Mutating a minibinder against a Parcubacteria Nudix hydrolase domain-containing protein

Target sequence: MTEHKKSSAVVIFNDRGELALQLRAVHDDSFPSHWDFAAGGGIDEGEEEKQSAEREVHEELGVEVDAQFITRKHYTYQAWKPGVTRETDLWIYKVQHNGPFAPDLGEVEKIQFFGPEEIKKMMESGTKFHPEFVLTWNDGIVAKALE

Starting minibinder, 94 residues: GIDYGDPNLSPRRLKKLIRQLEYRLRKLEEAAAAPGGALGPADAADNAQEQREVRQALQIARANLARVTAFVLADHDERLRRPGIDPEEYRHQQ

The two are predicted to dock like this:
Amino acid sequence: MTEHKKSSAVVIFNDRGELALQLRAVHDDSFPSHWDFAAGGGIDEGEEEKQSAEREVHEELGVEVDAQFITRKHYTYQAWKPGVTRETDLWIYKVQHNGPFAPDLGEVEKIQFFGPEEIKKMMESGTKFHPEFVLTWNDGIVAKALE
Amino acid sequence: GIDYGDPNLSPRRLKKLIRQLEYRLRKLEEAAAAPGGALGPADAADNAQEQREVRQALQIARANLARVTAFVLADHDERLRRPGIDPEEYRHQQ
Repeated sequence: MTEHKKSSAVVIFNDRGELALQLRAVHDDSFPSHWDFAAGGGIDEGEEEKQSAEREVHEELGVEVDAQFITRKHYTYQAWKPGVTRETDLWIYKVQHNGPFAPDLGEVEKIQFFGPEEIKKMMESGTKFHPEFVLTWNDGIVAKALE
Repeated sequence: GIDYGDPNLSPRRLKKLIRQLEYRLRKLEEAAAAPGGALGPADAADNAQEQREVRQALQIARANLARVTAFVLADHDERLRRPGIDPEEYRHQQ
């Protein structure tokens, strides 16, 4: 079974070139306890893609931002629910913010800044990441956004 | 259908469902109020019925969100109280 989504994702970096990553809540019904973009989620009907990105940052991290569009990607991956393939149109945004954040603990276990080499080592060691983040990272999009 | 009262729905999922219901309700209200697009009697009755159903779903979803969120937060606080975890140190990592 294939599910189709339109989603926004936000890469947040600080003035030291580190990325903010969220750890998804332990009780999430999709990819619990996986590291993920700083913020993101499904784009609501009638909502502009940029509005979705900025809404998700506000809801999940408690800050107001002006998100800069990077690119749109179409990704296919196995959903958390067994036997479900997810096809996602993903609008990817960039934000510069040094924190602090006020994470919504109902959705976000914690948020933390990591250097890019640290993230690479986490992935190589088997740390769990949401597949949309992994696909975006492997496409070089995060590295380009940090330039 | 979605069971908006399902205790296994996460706060993240419930918030998305609530936004979807709120959007639908706004569209129904706009259609019912549109001067140049006034609904005929049968369409007006269908619209009114769907508005009632969406409002009921919103009530259920919002109550469920409050209940599930309270559980998640209480569990999070309990995990911070485990030996070897300093709540102040944990909060500084946010």

The site on the target is rich in acidic residues. It includes loops at V26 to D29, I43 to G46 and P100 to E107, helix residues R55, E56, E59 and E60, and strand residues such as Q22, E109, K110 and I111.

Every structure and binding outcome here comes from computation, and none from experiment. Each round mutates the reference, the best design so far, and its mutations are kept only if they make a new reference. Mutated positions always belong to the binder.

1. What do P11K and Y23K do in the binder's first helix? Predicted binding is weaker. K11 keeps proline's contact with target G106, adding a salt bridge to D104 and a hydrogen bond to the L105 backbone. K23 bonds to the backbone of target E45 but gives up tyrosine's packing against E45 and G46. The new polar contacts may not repay the loss of an aromatic ring or a rigid proline.

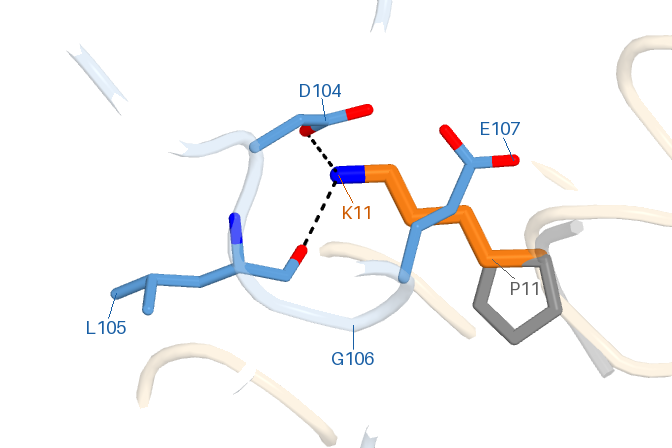
P11K beside target D104 to E107, with the old side chain gray, the new one orange and target residues blue. Each close-up shows one of several predicted models, with close polar atoms joined by dashes; the text goes by what most predictions agree on, which may be fewer bonds.

2. How do H76N and R79L fare in the second helix? They are predicted to diminish binding. H76 rests against target L105, which the smaller asparagine only grazes. R79 lies against target V26 and pairs with E109, while leucine holds neither. Either loss could account for the result.

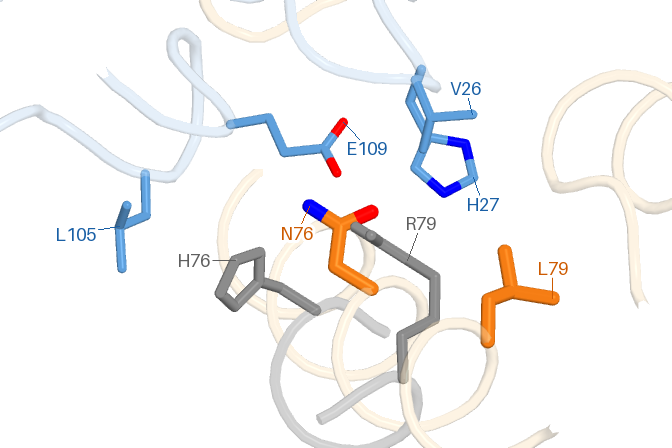
H76N and R79L with target V26, H27, L105 and E109.

3. Does E29Q, in the first helix, make a difference? Predicted binding is essentially unchanged, and E29 stays. Neither side chain makes lasting contact with the target, so this charge probably lies too far away to matter.

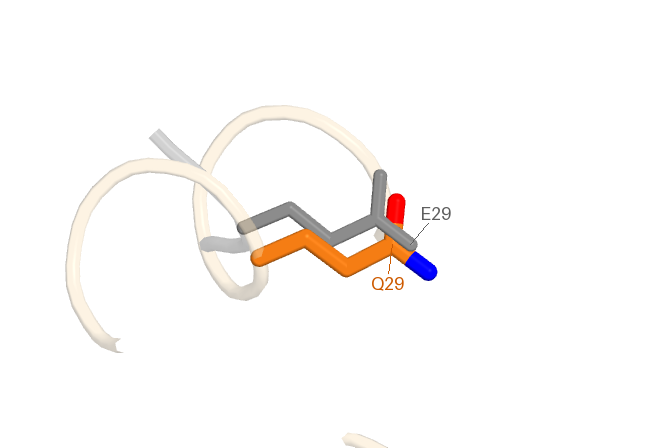
E29Q, with no target residue near enough to draw.

4. What happens with K15D in the same helix? Predicted binding is much weaker. K15 forms salt bridges with target D104 and E107, and the variant cannot be placed reliably on the target. Aspartate would face those carboxylates with a like charge, probably turning attraction into repulsion.

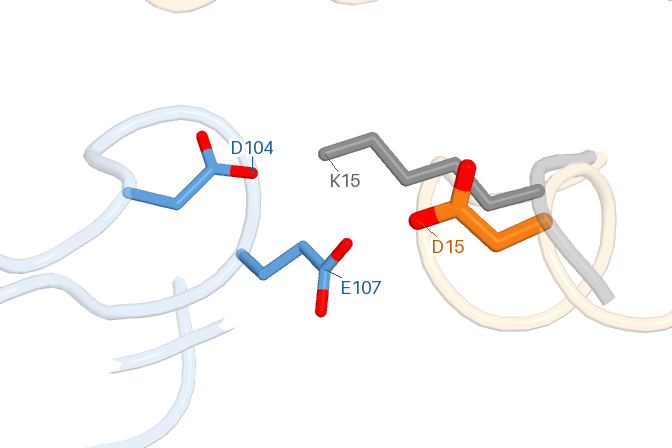
K15D laid onto the reference's pose, with target D104 and E107.

5. How does P11M fare on its own? It is predicted to diminish binding. Methionine touches target G106 just as proline does, and binder R13 and K16 gain salt bridges to target D29 and D44, so the contacts do not explain the result. Proline may steady the start of the helix, which would also fit round 1.

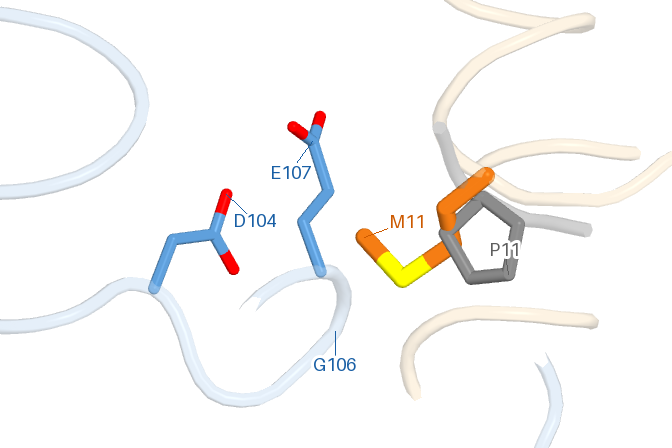
P11M near target D104, G106 and E107.

6. What comes of pairing R19K with D75T? Predicted binding is weaker. In the first helix, R19 packs against target D44 and R55 and forms salt bridges with D44, E56 and E59. Lysine keeps the charge but loses the packing and the E56 bridge, perhaps because it lacks arginine's broad guanidinium group. In the second helix, T75 drops aspartate's hydrogen bond to target H27, so the blame cannot be assigned to one mutation.

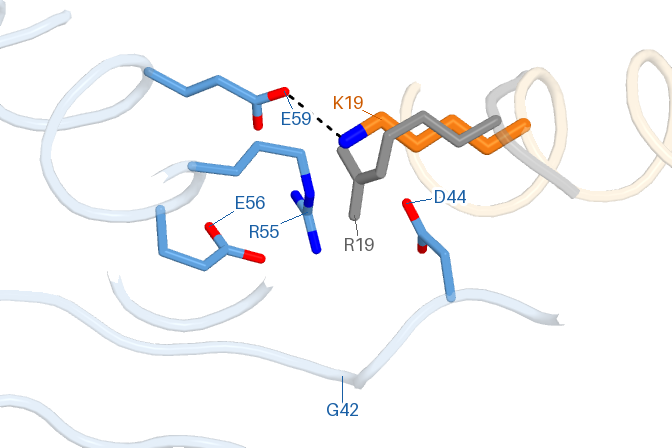
R19K among target D44, R55, E56 and E59.

7. What about K16Q in the first helix with Y90H in the third? Predicted binding stays about level, and neither is kept. Glutamine removes a positive charge near target K5 without gaining a partner, suggesting that this repulsion costs little. Neither residue at position 90 engages the target in this design.

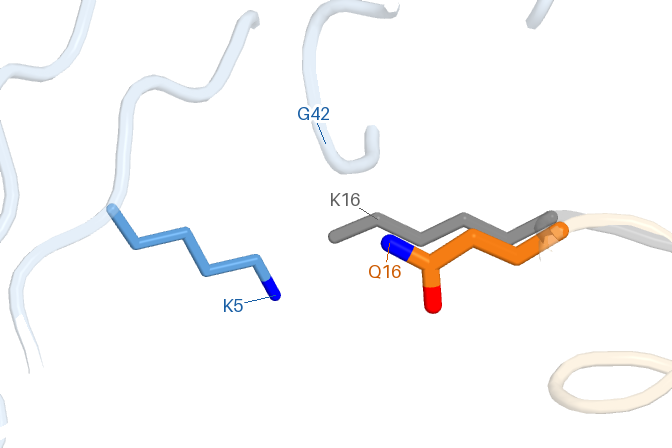
K16Q with target K5 and G42.

8. How does the design respond to R12M with R79E? Predicted binding is far weaker, and no dependable bound arrangement emerges. R12, in the first helix, forms salt bridges with target D28, E60 and E107 and hydrogen bonds with Q22 and the E107 backbone. Methionine cannot reproduce that network, while E79 would put an acid beside target E109. Both plausibly contribute.

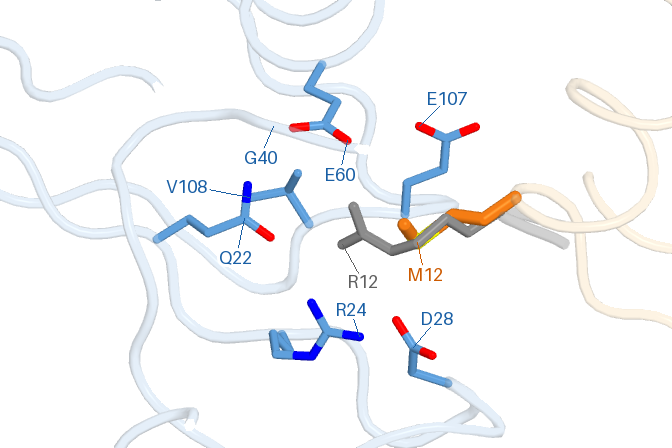
R12M among target Q22, R24, D28, E60 and E107.

9. What do R12Y and R13Q do together? They are predicted to diminish binding sharply. Y12 lies against target G41 and E107 and bonds to the G42 backbone, while Q13 bonds to target D29, which R13 only brushes. These neutral contacts appear to be a poor exchange for the salt bridges of R12.

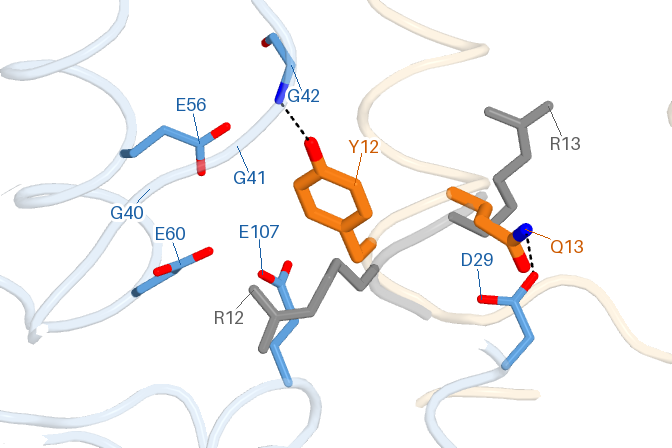
R12Y and R13Q with target D29, G41, G42, E60 and E107.

10. And R12A with Q94Y, at the binder's C-terminus? Predicted binding is weaker. Alanine still touches target E107 but loses arginine's polar network. Q94 has no regular partner here, and tyrosine only skims target I111. The drop is smaller than in rounds 8 and 9, perhaps because a small neutral residue fits this acidic pocket more easily than a bulky one, though the accompanying mutations cloud the comparison.

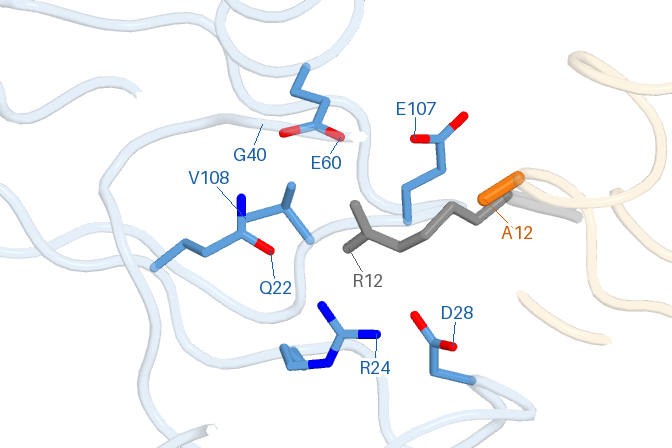
R12A among target Q22, R24, D28, E60 and E107.

11. What follows from V72P and H76F in the second helix? Predicted binding is much weaker. In the reference, V72 sits against target H27 and G106, and H76 against L105, whereas the variant has no trustworthy placement. Proline within a helix removes a backbone hydrogen bond and may distort this contact face, although its effect is not separated from that of F76.

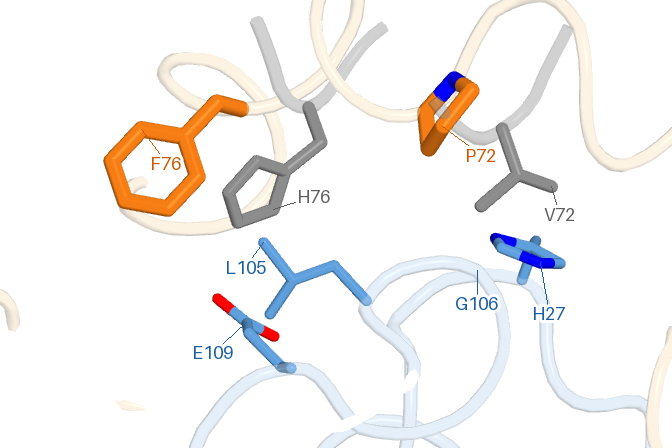
V72P and H76F with target H27, L105, G106 and E109.

12. How do L9M and P83A fare? They are predicted to boost binding, and both enter the new reference. Position 9, in the loop before the first helix, only grazes target D29 with either side chain, and position 83, in the second helix, stays out of contact. Elsewhere, binder R91 gains packing against target L105. Replacing proline might let the third helix settle nearer the target, but neither mutation is tested alone.

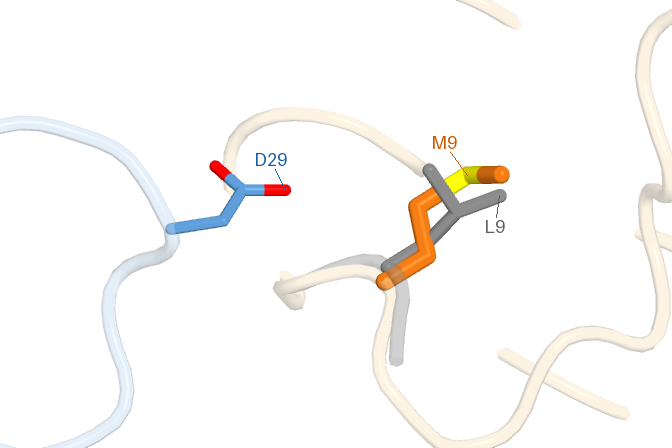
L9M beside target D29.

13. What is the effect of K15Y with Y23L? Predicted binding is far weaker, leaving the binder's position uncertain. Tyrosine cannot replace the salt bridges from K15 to target D104 and E107, and leucine removes the ring that covers target E45 and G46. Taken with round 4, this suggests that position 15 needs its positive charge.

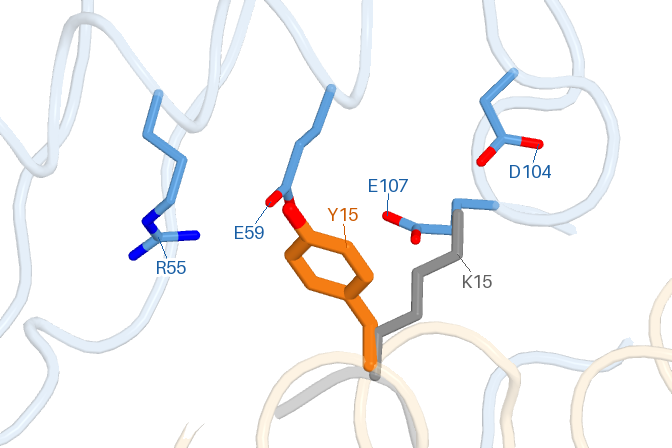
K15Y laid onto the reference's pose, with target R55, E59, D104 and E107.

14. What does Y90F do in the third helix? Predicted binding is stronger, and this design becomes the reference. Since round 12, Y90 has a hydrogen bond to the backbone of target E109. Phenylalanine gives that up and packs against target L105 and K110. Binder H76 trades a hydrogen bond to target E109 for packing against L105 and E109, and binder Q94 gains contact with target K110. Without its hydroxyl, the ring probably sits more comfortably against leucine and the hydrocarbon stem of lysine.

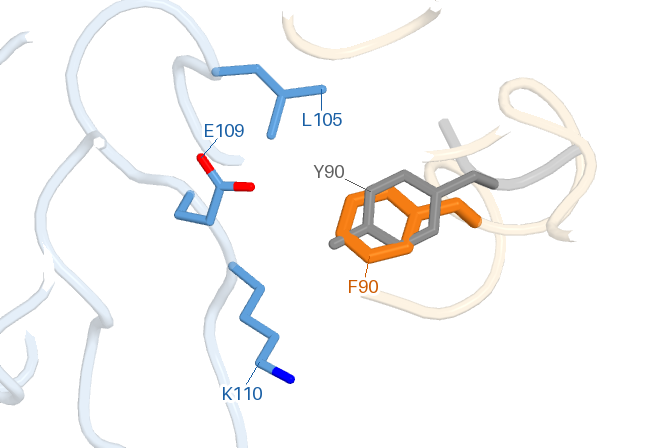
Y90F with target L105, E109 and K110.

15. Where do V72N and Q94E lead? The pair is predicted to diminish binding. N72 keeps valine's contacts and adds a hydrogen bond to the backbone of target G106. Q94 by now packs against target P103 and K110 and bonds to the backbones of F101 and I111, whereas glutamate merely brushes P100. Binder R12 also loses its salt bridge to target E107. The detached terminus is a plausible cause, though N72 may share responsibility.

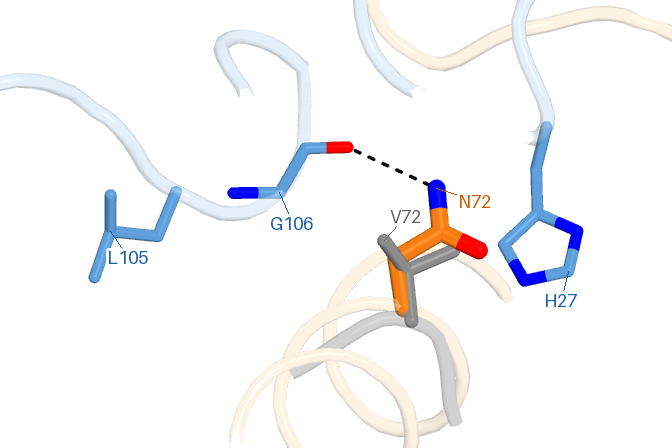
V72N with target H27, L105 and G106.

16. How does Q94L fare alone? Predicted binding is weaker. Leucine still touches target P103 but loses K110 and the hydrogen bonds to F101 and I111, and binder F90 slips off target K110 too. Glutamine's amide can bond to an exposed backbone as leucine's side chain cannot, which may hold the terminus in place.

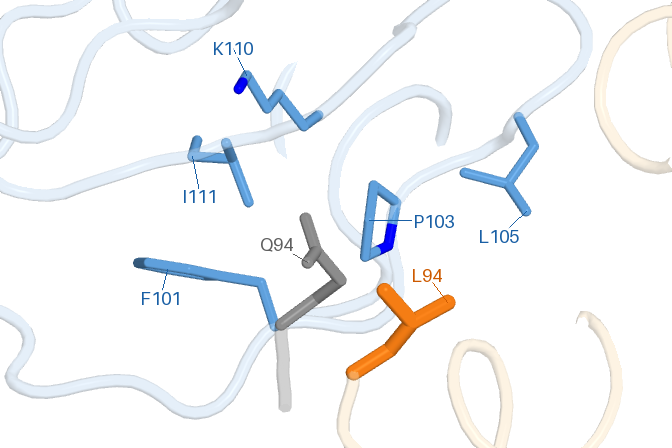
Q94L among target F101, P103, K110 and I111.

17. What happens with F90L? It is predicted to diminish binding. Leucine does not maintain the ring's contacts with target L105 and K110, and binder Q94 loses its hold on target F101, P103 and K110. Hydrophobicity alone seems insufficient. With round 16, this suggests that positions 90 and 94 support each other.

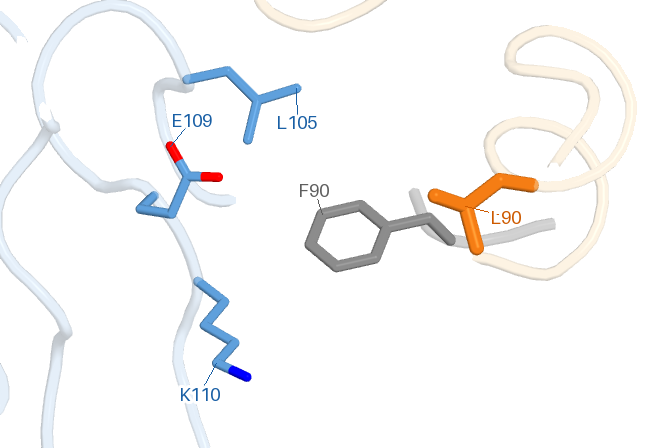
F90L with target L105, E109 and K110.

The best design overall is the reference from round 14, carrying L9M, P83A and Y90F. Its predicted binding is much stronger than that of the starting design, and its interface is modelled with confidence.

Final sequence: GIDYGDPNMSPRRLKKLIRQLEYRLRKLEEAAAAPGGALGPADAADNAQEQREVRQALQIARANLARVTAFVLADHDERLRRAGIDPEEFRHQQ

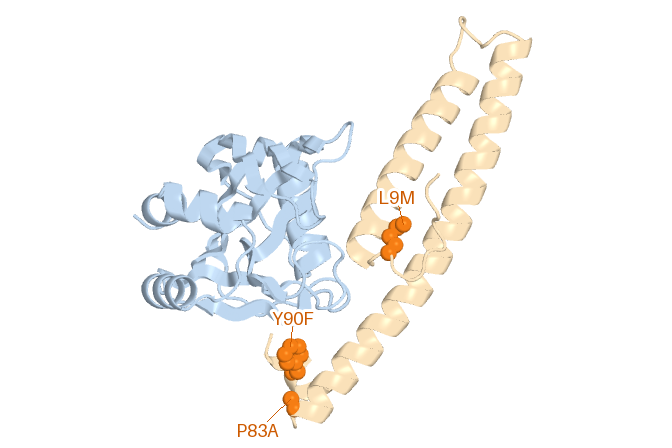
The final complex, with the target pale blue, the binder pale orange and side chains that differ from the start as orange spheres.

The predictions favor a binder whose first helix meets the target's acids with positive charge: arginine at 12 for target D28, E60 and E107, lysine at 15 for D104 and E107, and probably arginine at 19 for D44 and E59. Binder P11 and Y23 flank these with packing against the target's loops. In the second helix, the favored design keeps V72, H76 and R79 against target H27, L105 and E109 respectively, with D75 hydrogen bonding to H27. The evidence for most of these positions comes from paired mutations.

Toward the C-terminus, with M9 and A83 in place, the predictions favor phenylalanine at 90 against target L105 and K110, and glutamine at 94 to reach the target's backbone. They disfavor removing or reversing the charges at 12 and 15, replacing P11, and putting leucine at 90 or 94, and they make proline within the second helix's contact face look risky.